Substitutions in a nanobody designed against a DUF3572 protein

The starting design was a nanobody (VHH) of 118 residues, set against a DUF3572 domain-containing protein from Paracoccaceae. Every structure and every effect on binding reported here came from computation, not experiment. Numbering runs sequentially along each chain, without an antibody scheme.

Target sequence: MAAAGRNSPTDFAEALALKALEFLSRRGDLLNVFLGSTGMSADDLRARLSDPEVLAAAMDFLMLDDRWVVDFATEAGINPEKILAVRRQLPGGDLPHWT

Starting design: QVQLVESGGGLVQPGGSLRLSCAASGFNFSRSMMNWYRQVPGQGLEWVTSIITPSFRLYADSVKGRFTVSRDNPKSTVSLQMNSLKPEDTGVYYCMAQALRRGGPEHWGQGTQVTVSS

Predicted starting complex, target first:
């Protein structure tokens, strides 16, 4: 159902994932742990802030802890259940790797 | 026309502090990622830090914990607080602006000299 244009479901998912990176950057060492888990330097992240695969990885990292998901959803003003729906709009979202 | 003007450079002793400022005009500042780079003598241009929003900041490992970047969107300014300065921080510091969307042009200032020496 994604329409071509600026307000497609993919655009919303990418925008929300960027907000997730911002959330991680404000929480102790979480951004550093995320970068370490992906093998990226901070300069790599700077250069790839619009890369859908990087954004998908940020959402996967966020979803490792229910407390982070709830806090992020509260800050973003969305239902936490929508986090899963957002992840599915990004690369690899169909894969069952949240076990 | 786009202008980025850095200021605040100077000579400081090791362990000292400096605060750089970058005044911006001629583009949509609030929708731009703002960056500091430095040209270190005998080396290429080195990324130092970026600020995407007032609360989203990234730092090179070499400056993390010592440098703090901030931005004031209403005043279209970016600041870099540099503490615990070392001789290896010596260089010309450049402010650079790039739109958050893909493919935006890079706009560069002319730089300000920072020298850390006893």

The binder met the target mainly through CDR2. Its Phe56 lay against the target's Leu21, Glu22, Ser25 and Leu49, and its Leu58 against Leu45 and Arg46. Binder Ile52 touched Leu49, Thr53 hydrogen-bonded to Glu22, Ser55 met Arg26, and Ser50 met Arg46. Framework Trp47 covered the target's Ala42, Asp43 and Arg46, while CDR3 Arg102 formed a salt bridge with Glu14. This served as the working design until a variant improved on it.

The first design put threonine in place of CDR2 Leu58, which rested on the target's Leu45 and Arg46. Taken on its own, the substitution was predicted to disfavor binding strongly. No reliable pose emerged. Threonine is shorter and more polar, and probably could not replace leucine's nonpolar contact.

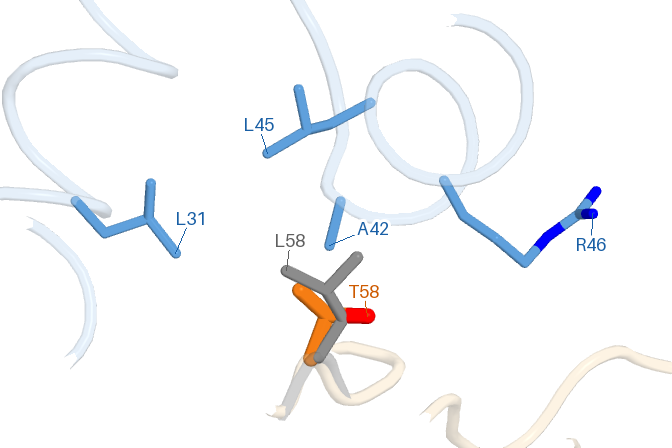
Threonine in place of Leu58, overlaid on the earlier pose near target Leu45 and Arg46, with the old side chain gray, the new one orange and target residues blue. Each close-up shows one of several predicted models, with close polar atoms joined by dashes; the description keeps to bonds found in a majority of the models.

Valine in place of Leu58 kept a nonpolar side chain at the same site. With it in place, the modelled target was engaged far worse than by the working design, again without a dependable pose. Hydrophobicity alone was apparently not enough; leucine's reach and branching likely mattered.

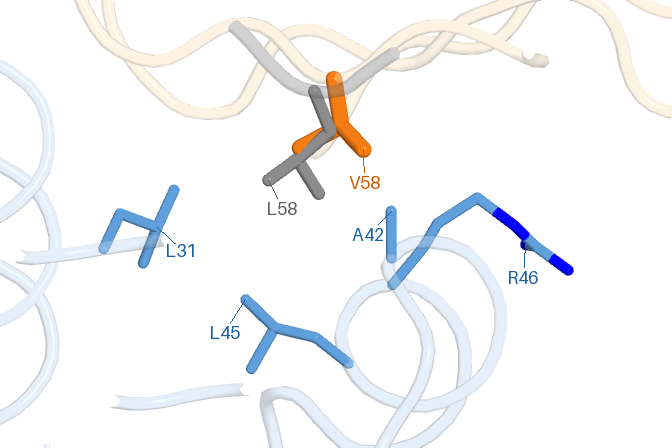
Valine in place of Leu58, with target Leu31, Ala42, Leu45 and Arg46.

The next design combined tryptophan in place of Phe56, proline in place of Leu58 and isoleucine in place of Arg102, altering two CDR2 packing residues and the partner of target Glu14. Relative to the working design, it was predicted to be a much poorer binder. Its placement was uncertain. Added bulk, a constrained backbone and a lost charge could each have contributed.

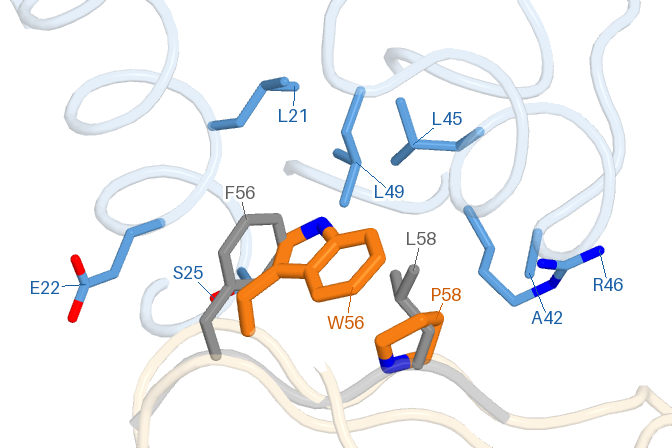
Tryptophan and proline in place of Phe56 and Leu58, overlaid on the earlier pose near target Leu21, Leu45, Arg46 and Leu49.

Isoleucine went in place of CDR3 Leu100, which had no consistent target contact. After this substitution, the binder was predicted to hold the target more tightly, and it became the working design. Ile100 grazed the target's Leu18 and Ser50, and binder Arg101 gained a salt bridge to Glu14. Branching nearer the backbone may have settled the loop in a more useful position.

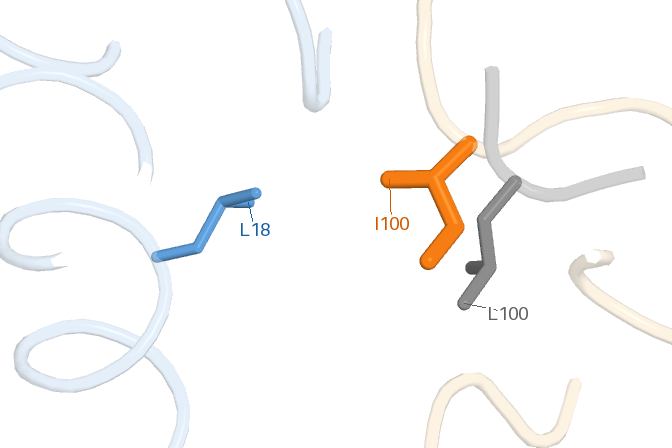
Isoleucine in place of Leu100, with target Leu18.

Tryptophan in place of binder Ser50, leucine in place of Phe56 and histidine in place of Arg101 came together. The old residues touched, respectively, the target's Arg46, the patch around Leu21, and Glu14. As for this combination, the binder ended up with much worse predicted binding and no credible pose. Crowding, loss of the phenyl ring and a weakened salt bridge were all possible causes.

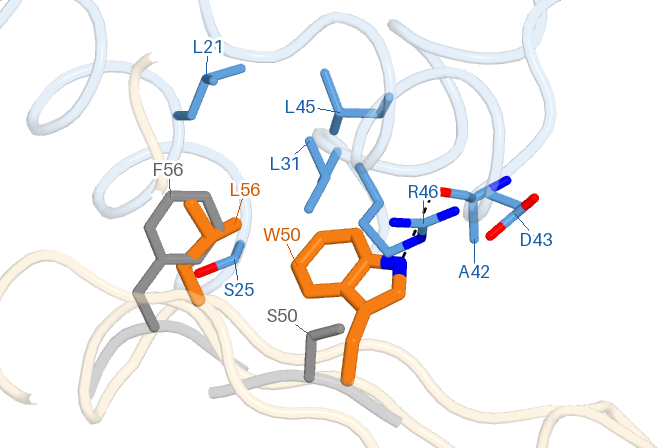
Leucine and tryptophan in place of binder Phe56 and Ser50, with target Leu21, Ser25, Asp43 and Arg46.

Tyrosine went in place of CDR2 Ser55, which now hydrogen-bonded to the target's Glu22 as well as touching Arg26. By itself, it appeared neutral for computed binding and was not kept. Tyr55 lay against both residues and made a backbone hydrogen bond with target Ser25. The position evidently had room for a ring, but the new contacts may only have offset the lost bond.

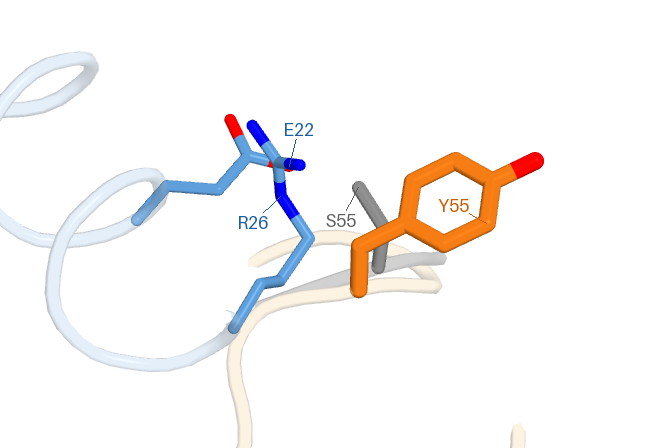
Tyrosine in place of Ser55, with target Glu22 and Arg26.

Valine in place of Phe56 shortened the side chain lying on the target's Leu21, Glu22, Ser25 and Leu49. With valine there, predicted engagement was far worse than for the working design. The binder found no settled position, plausibly because so small a residue could not span the patch.

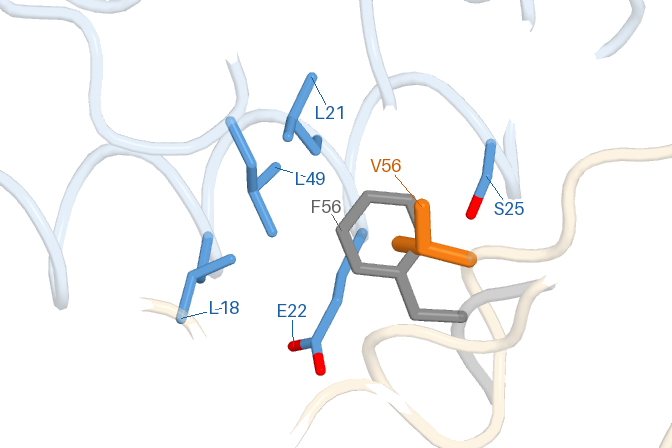
Valine in place of Phe56, with target Leu21, Glu22, Ser25 and Leu49.

One design carried alanine in place of CDR1 Met33, lysine in place of Arg101 and valine in place of Arg102. In the working design these touched the target's Arg46, Glu14 and Ala47, respectively. The combination made a much poorer predicted binder. Ala33 and Lys101 had no lasting contacts, while Val102 met the target's Ser50. Losing both the Arg46 packing and the salt bridge may explain this, though their effects could not be separated.

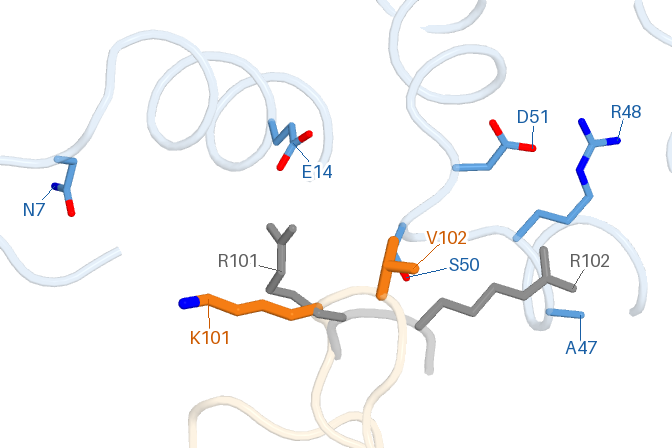
Valine and lysine in place of Arg102 and Arg101, with target Glu14, Ala47 and Ser50.

Arginine in place of Phe56 brought a positive charge to the target patch containing Leu21, Glu22 and Leu49. Afterward, the binder was expected to hold on far more loosely than the working design. No trustworthy pose was found. Any attraction to Glu22 probably could not repay the cost of putting a charge against leucines.

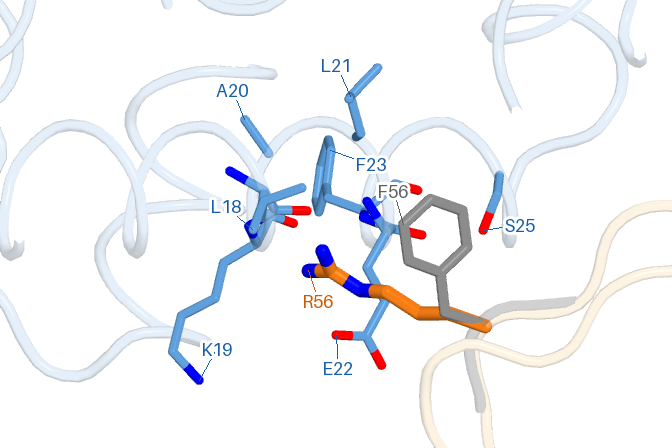
Arginine in place of Phe56, overlaid on the earlier pose near target Leu21, Glu22 and Ser25.

Tryptophan in place of Phe56 was then tried alone, keeping an aromatic ring on that patch. The binder ended up with far worse computed binding, and its position was unresolved. Since valine had also fared badly, the site seemed to need a particular size and shape, which the larger indole did not match.

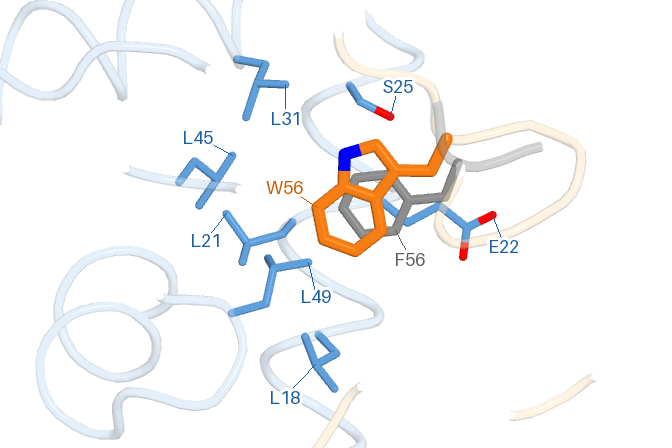
Tryptophan in place of Phe56, with target Leu21, Glu22, Ser25 and Leu49.

Glutamine went in place of Met33, which lay against the target's Arg46. On its own, it appeared to leave predicted binding unchanged, and methionine stayed. Gln33 hydrogen-bonded to the backbone of Arg46. The two side chains have similar reach, so a polar contact could apparently stand in for a nonpolar one.

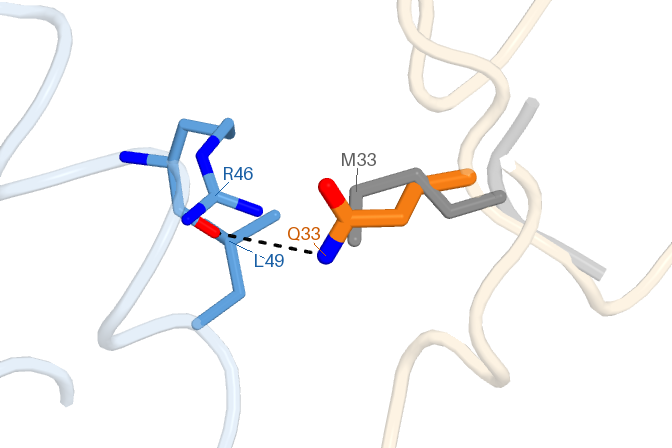
Glutamine in place of Met33, with target Arg46 and Leu49.

Methionine in place of CDR1 Asn35, which brushed the target's Arg46, was combined with lysine in place of Arg101 and serine in place of Arg102, the contacts to Glu14 and Ala47. With all three in place, the target was engaged far worse in the model, and no clear pose formed. Both designs that replaced the two arginines had fared badly, but each also changed CDR1, leaving the cause open.

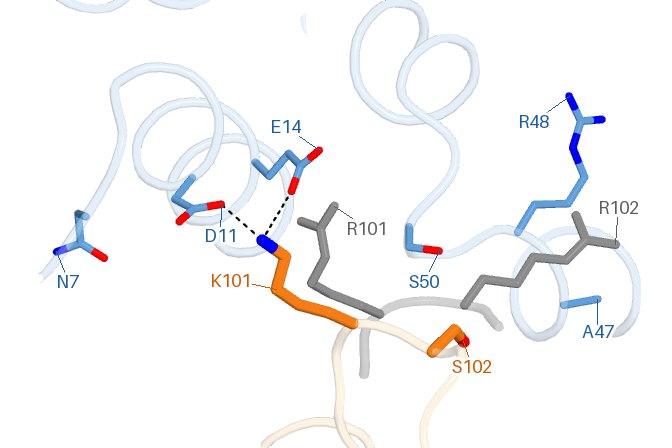
Lysine and serine in place of Arg101 and Arg102, with target Glu14, Ala47 and Ser50.

Arginine in place of Asn35 lengthened the side chain at the edge of the target's Arg46. Relative to the working design, it gave a much poorer predicted binder with no reliable placement. A long, positive residue beside another arginine may have caused both crowding and repulsion.

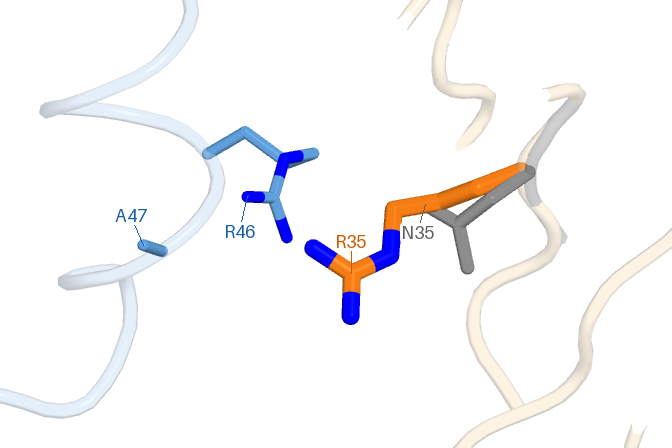
Arginine in place of Asn35, overlaid on the earlier pose near target Arg46 and Ala47.

Asparagine went in place of Ser55, the residue bonded to the target's Glu22 and resting on Arg26. After the substitution, the modelled binder held on more tightly, and this became the working design. Asn55 kept the Arg26 contact but lost the hydrogen bond, so the contacts did not explain the gain. Asparagine often suits tight turns and may have favored the shape of CDR2.

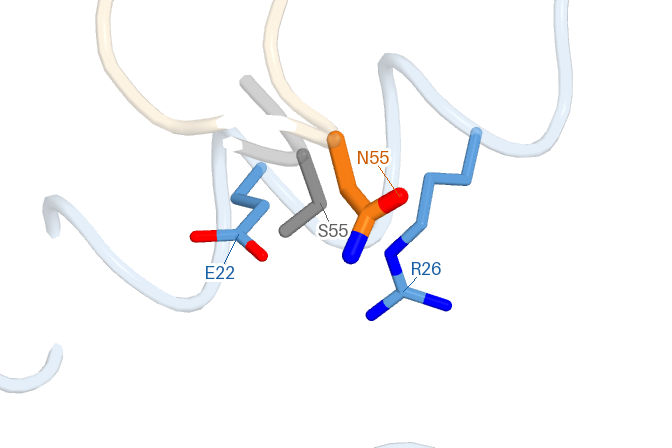
Asparagine in place of Ser55, with target Glu22 and Arg26.

The next design had lysine in place of CDR1 Arg31 and, in CDR3, threonine in place of Gln98 and alanine in place of Gly104. None of the old residues touched the target consistently. The binder ended up with better predicted binding, and all three substitutions entered the working design. The new residues made no steady contacts either, but binder Ile100 now packed against target Leu49. An indirect effect on loop shape seemed likely, with no way to credit one substitution.

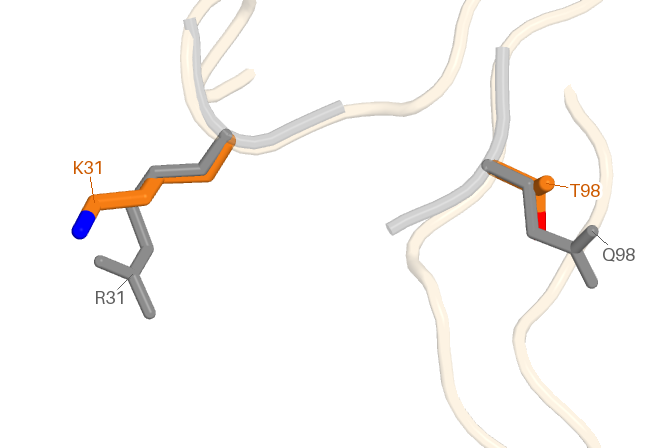
Lysine and threonine in place of Arg31 and Gln98, with no target residue near enough to draw.

Tryptophan went in place of Leu58, which by now rested only on the target's Arg46. Taken alone, it was predicted to disfavor binding heavily. Trp58 reached the target's Leu31, Ala42, Leu45, Arg46 and Leu49 and hydrogen-bonded to the Ala42 backbone, while binder Asn35 and Tyr37 gained packing on Arg46. However, binder Ser50 lost Arg46 and Phe56 lost Leu49. The large ring may have gained its contacts by disturbing its neighbors' fit.

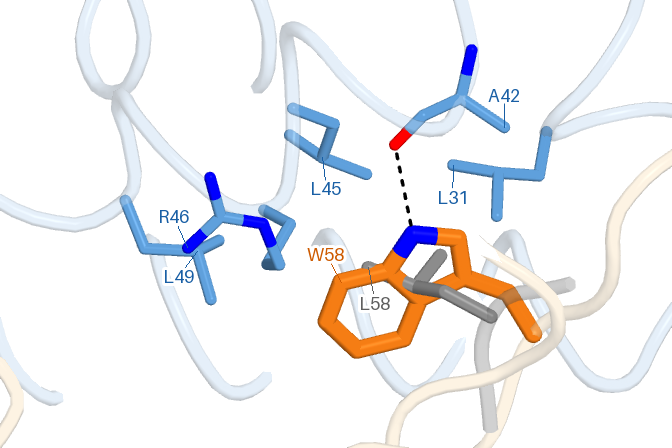
Tryptophan in place of Leu58, with target Leu31, Ala42, Leu45, Arg46 and Leu49.

Tyrosine went in place of CDR1 Ser32, which had no regular target contact. With it in place, predicted engagement matched the working design, which was retained. Tyr32 did not reach the target either. Binder Ser50 and Phe56 again lost their contacts with Arg46 and Leu49, so those losses alone could not account for the Trp58 result.

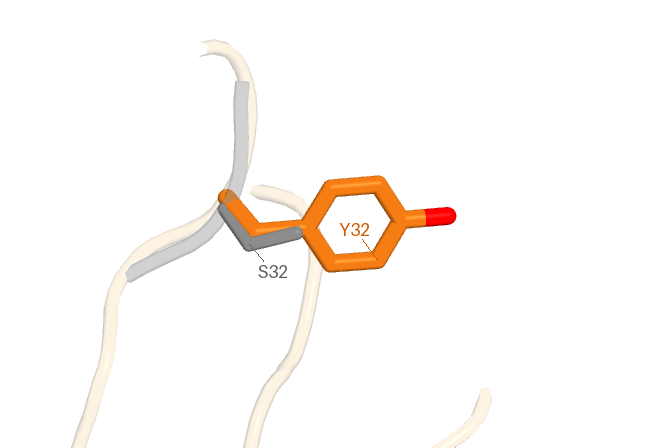
Tyrosine in place of Ser32, with no target residue near enough to draw.

Arginine in place of Phe56, glutamine in place of Leu58 and leucine in place of Tyr59 changed CDR2 where it met the target's Leu21 patch and Arg46 and skimmed Ala42. Together they made a far poorer predicted binder, lacking a convincing pose. Arg56 had already been damaging alone and may have been sufficient here.

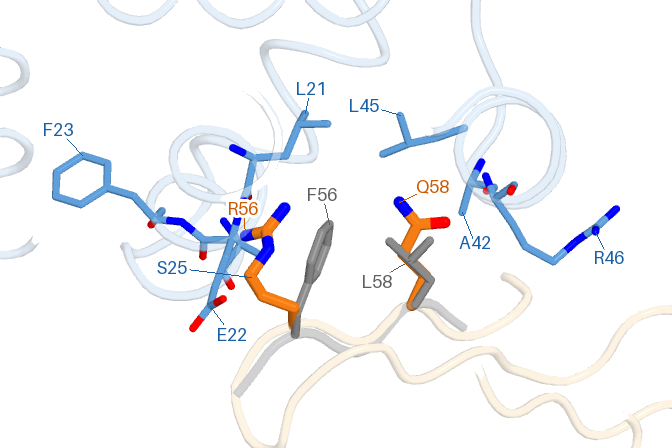
Arginine and glutamine in place of Phe56 and Leu58, overlaid on the earlier pose near target Leu21, Glu22, Leu45 and Arg46.

Lysine in place of Phe56 set a flexible, charged chain against the target's Leu21, Glu22, Ser25 and Leu49. After this substitution, the binder was predicted to hold on far more loosely, with no dependable pose. Like arginine, lysine probably could not reproduce the fit of a flat, nonpolar ring.

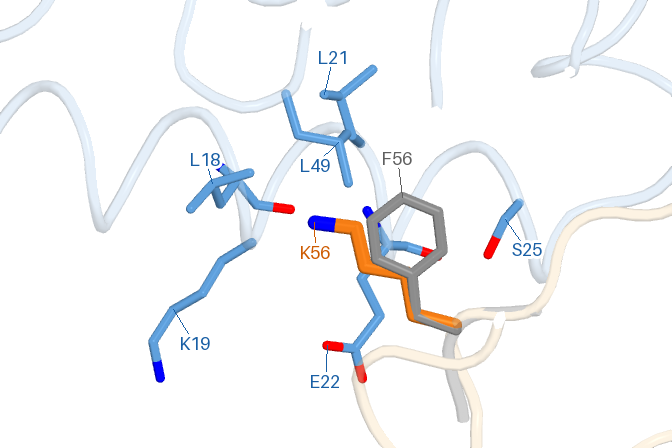
Lysine in place of Phe56, overlaid on the earlier pose near target Leu21, Glu22, Ser25 and Leu49.

The best design therefore carried Lys31, Asn55, Thr98, Ile100 and Ala104. Its predicted binding was far better than that of the starting design, although the modelled interface was only moderately certain.

Final design: QVQLVESGGGLVQPGGSLRLSCAASGFNFSKSMMNWYRQVPGQGLEWVTSIITPNFRLYADSVKGRFTVSRDNPKSTVSLQMNSLKPEDTGVYYCMATAIRRGAPEHWGQGTQVTVSS

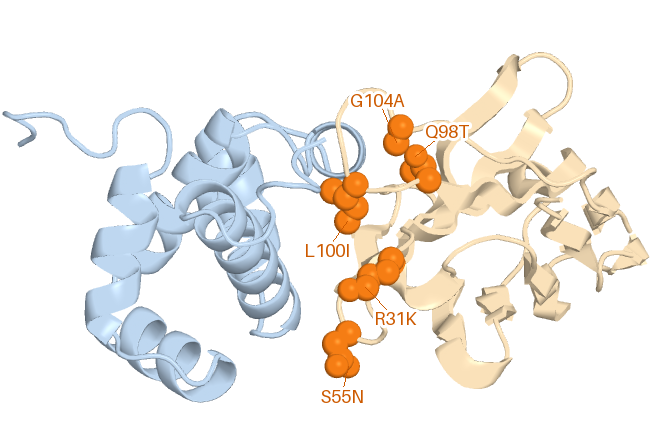
The final complex, with the target pale blue, the binder pale orange and side chains that differ from the start as orange spheres.

The predictions favored a binder anchored by CDR2 on the target's helical surface and the adjoining Leu49. Binder position 56 was best served by phenylalanine, spanning Leu21, Glu22, Ser25 and Leu49, and position 58 by leucine beside Arg46. Target Arg46 was also surrounded by binder Met33, Trp47 and Ser50, with a hydrogen bond from Tyr37, and glutamine served equally well at 33. Binder Ile52 and Ile100 supplied branched nonpolar contacts to Leu49. Around the edge, asparagine was preferred at 55, while binder Thr53 and Lys64 hydrogen-bonded to the target's Glu22 and Asn32.

The predictions argued against smaller, larger or positively charged residues at 56, against valine, threonine or tryptophan at 58, and against arginine at 35. Replacing Arg101 or Arg102 also warranted caution, though neither was tested alone. The computed gains came from modest substitutions around an intact core, and extra contacts by themselves did not make a better design.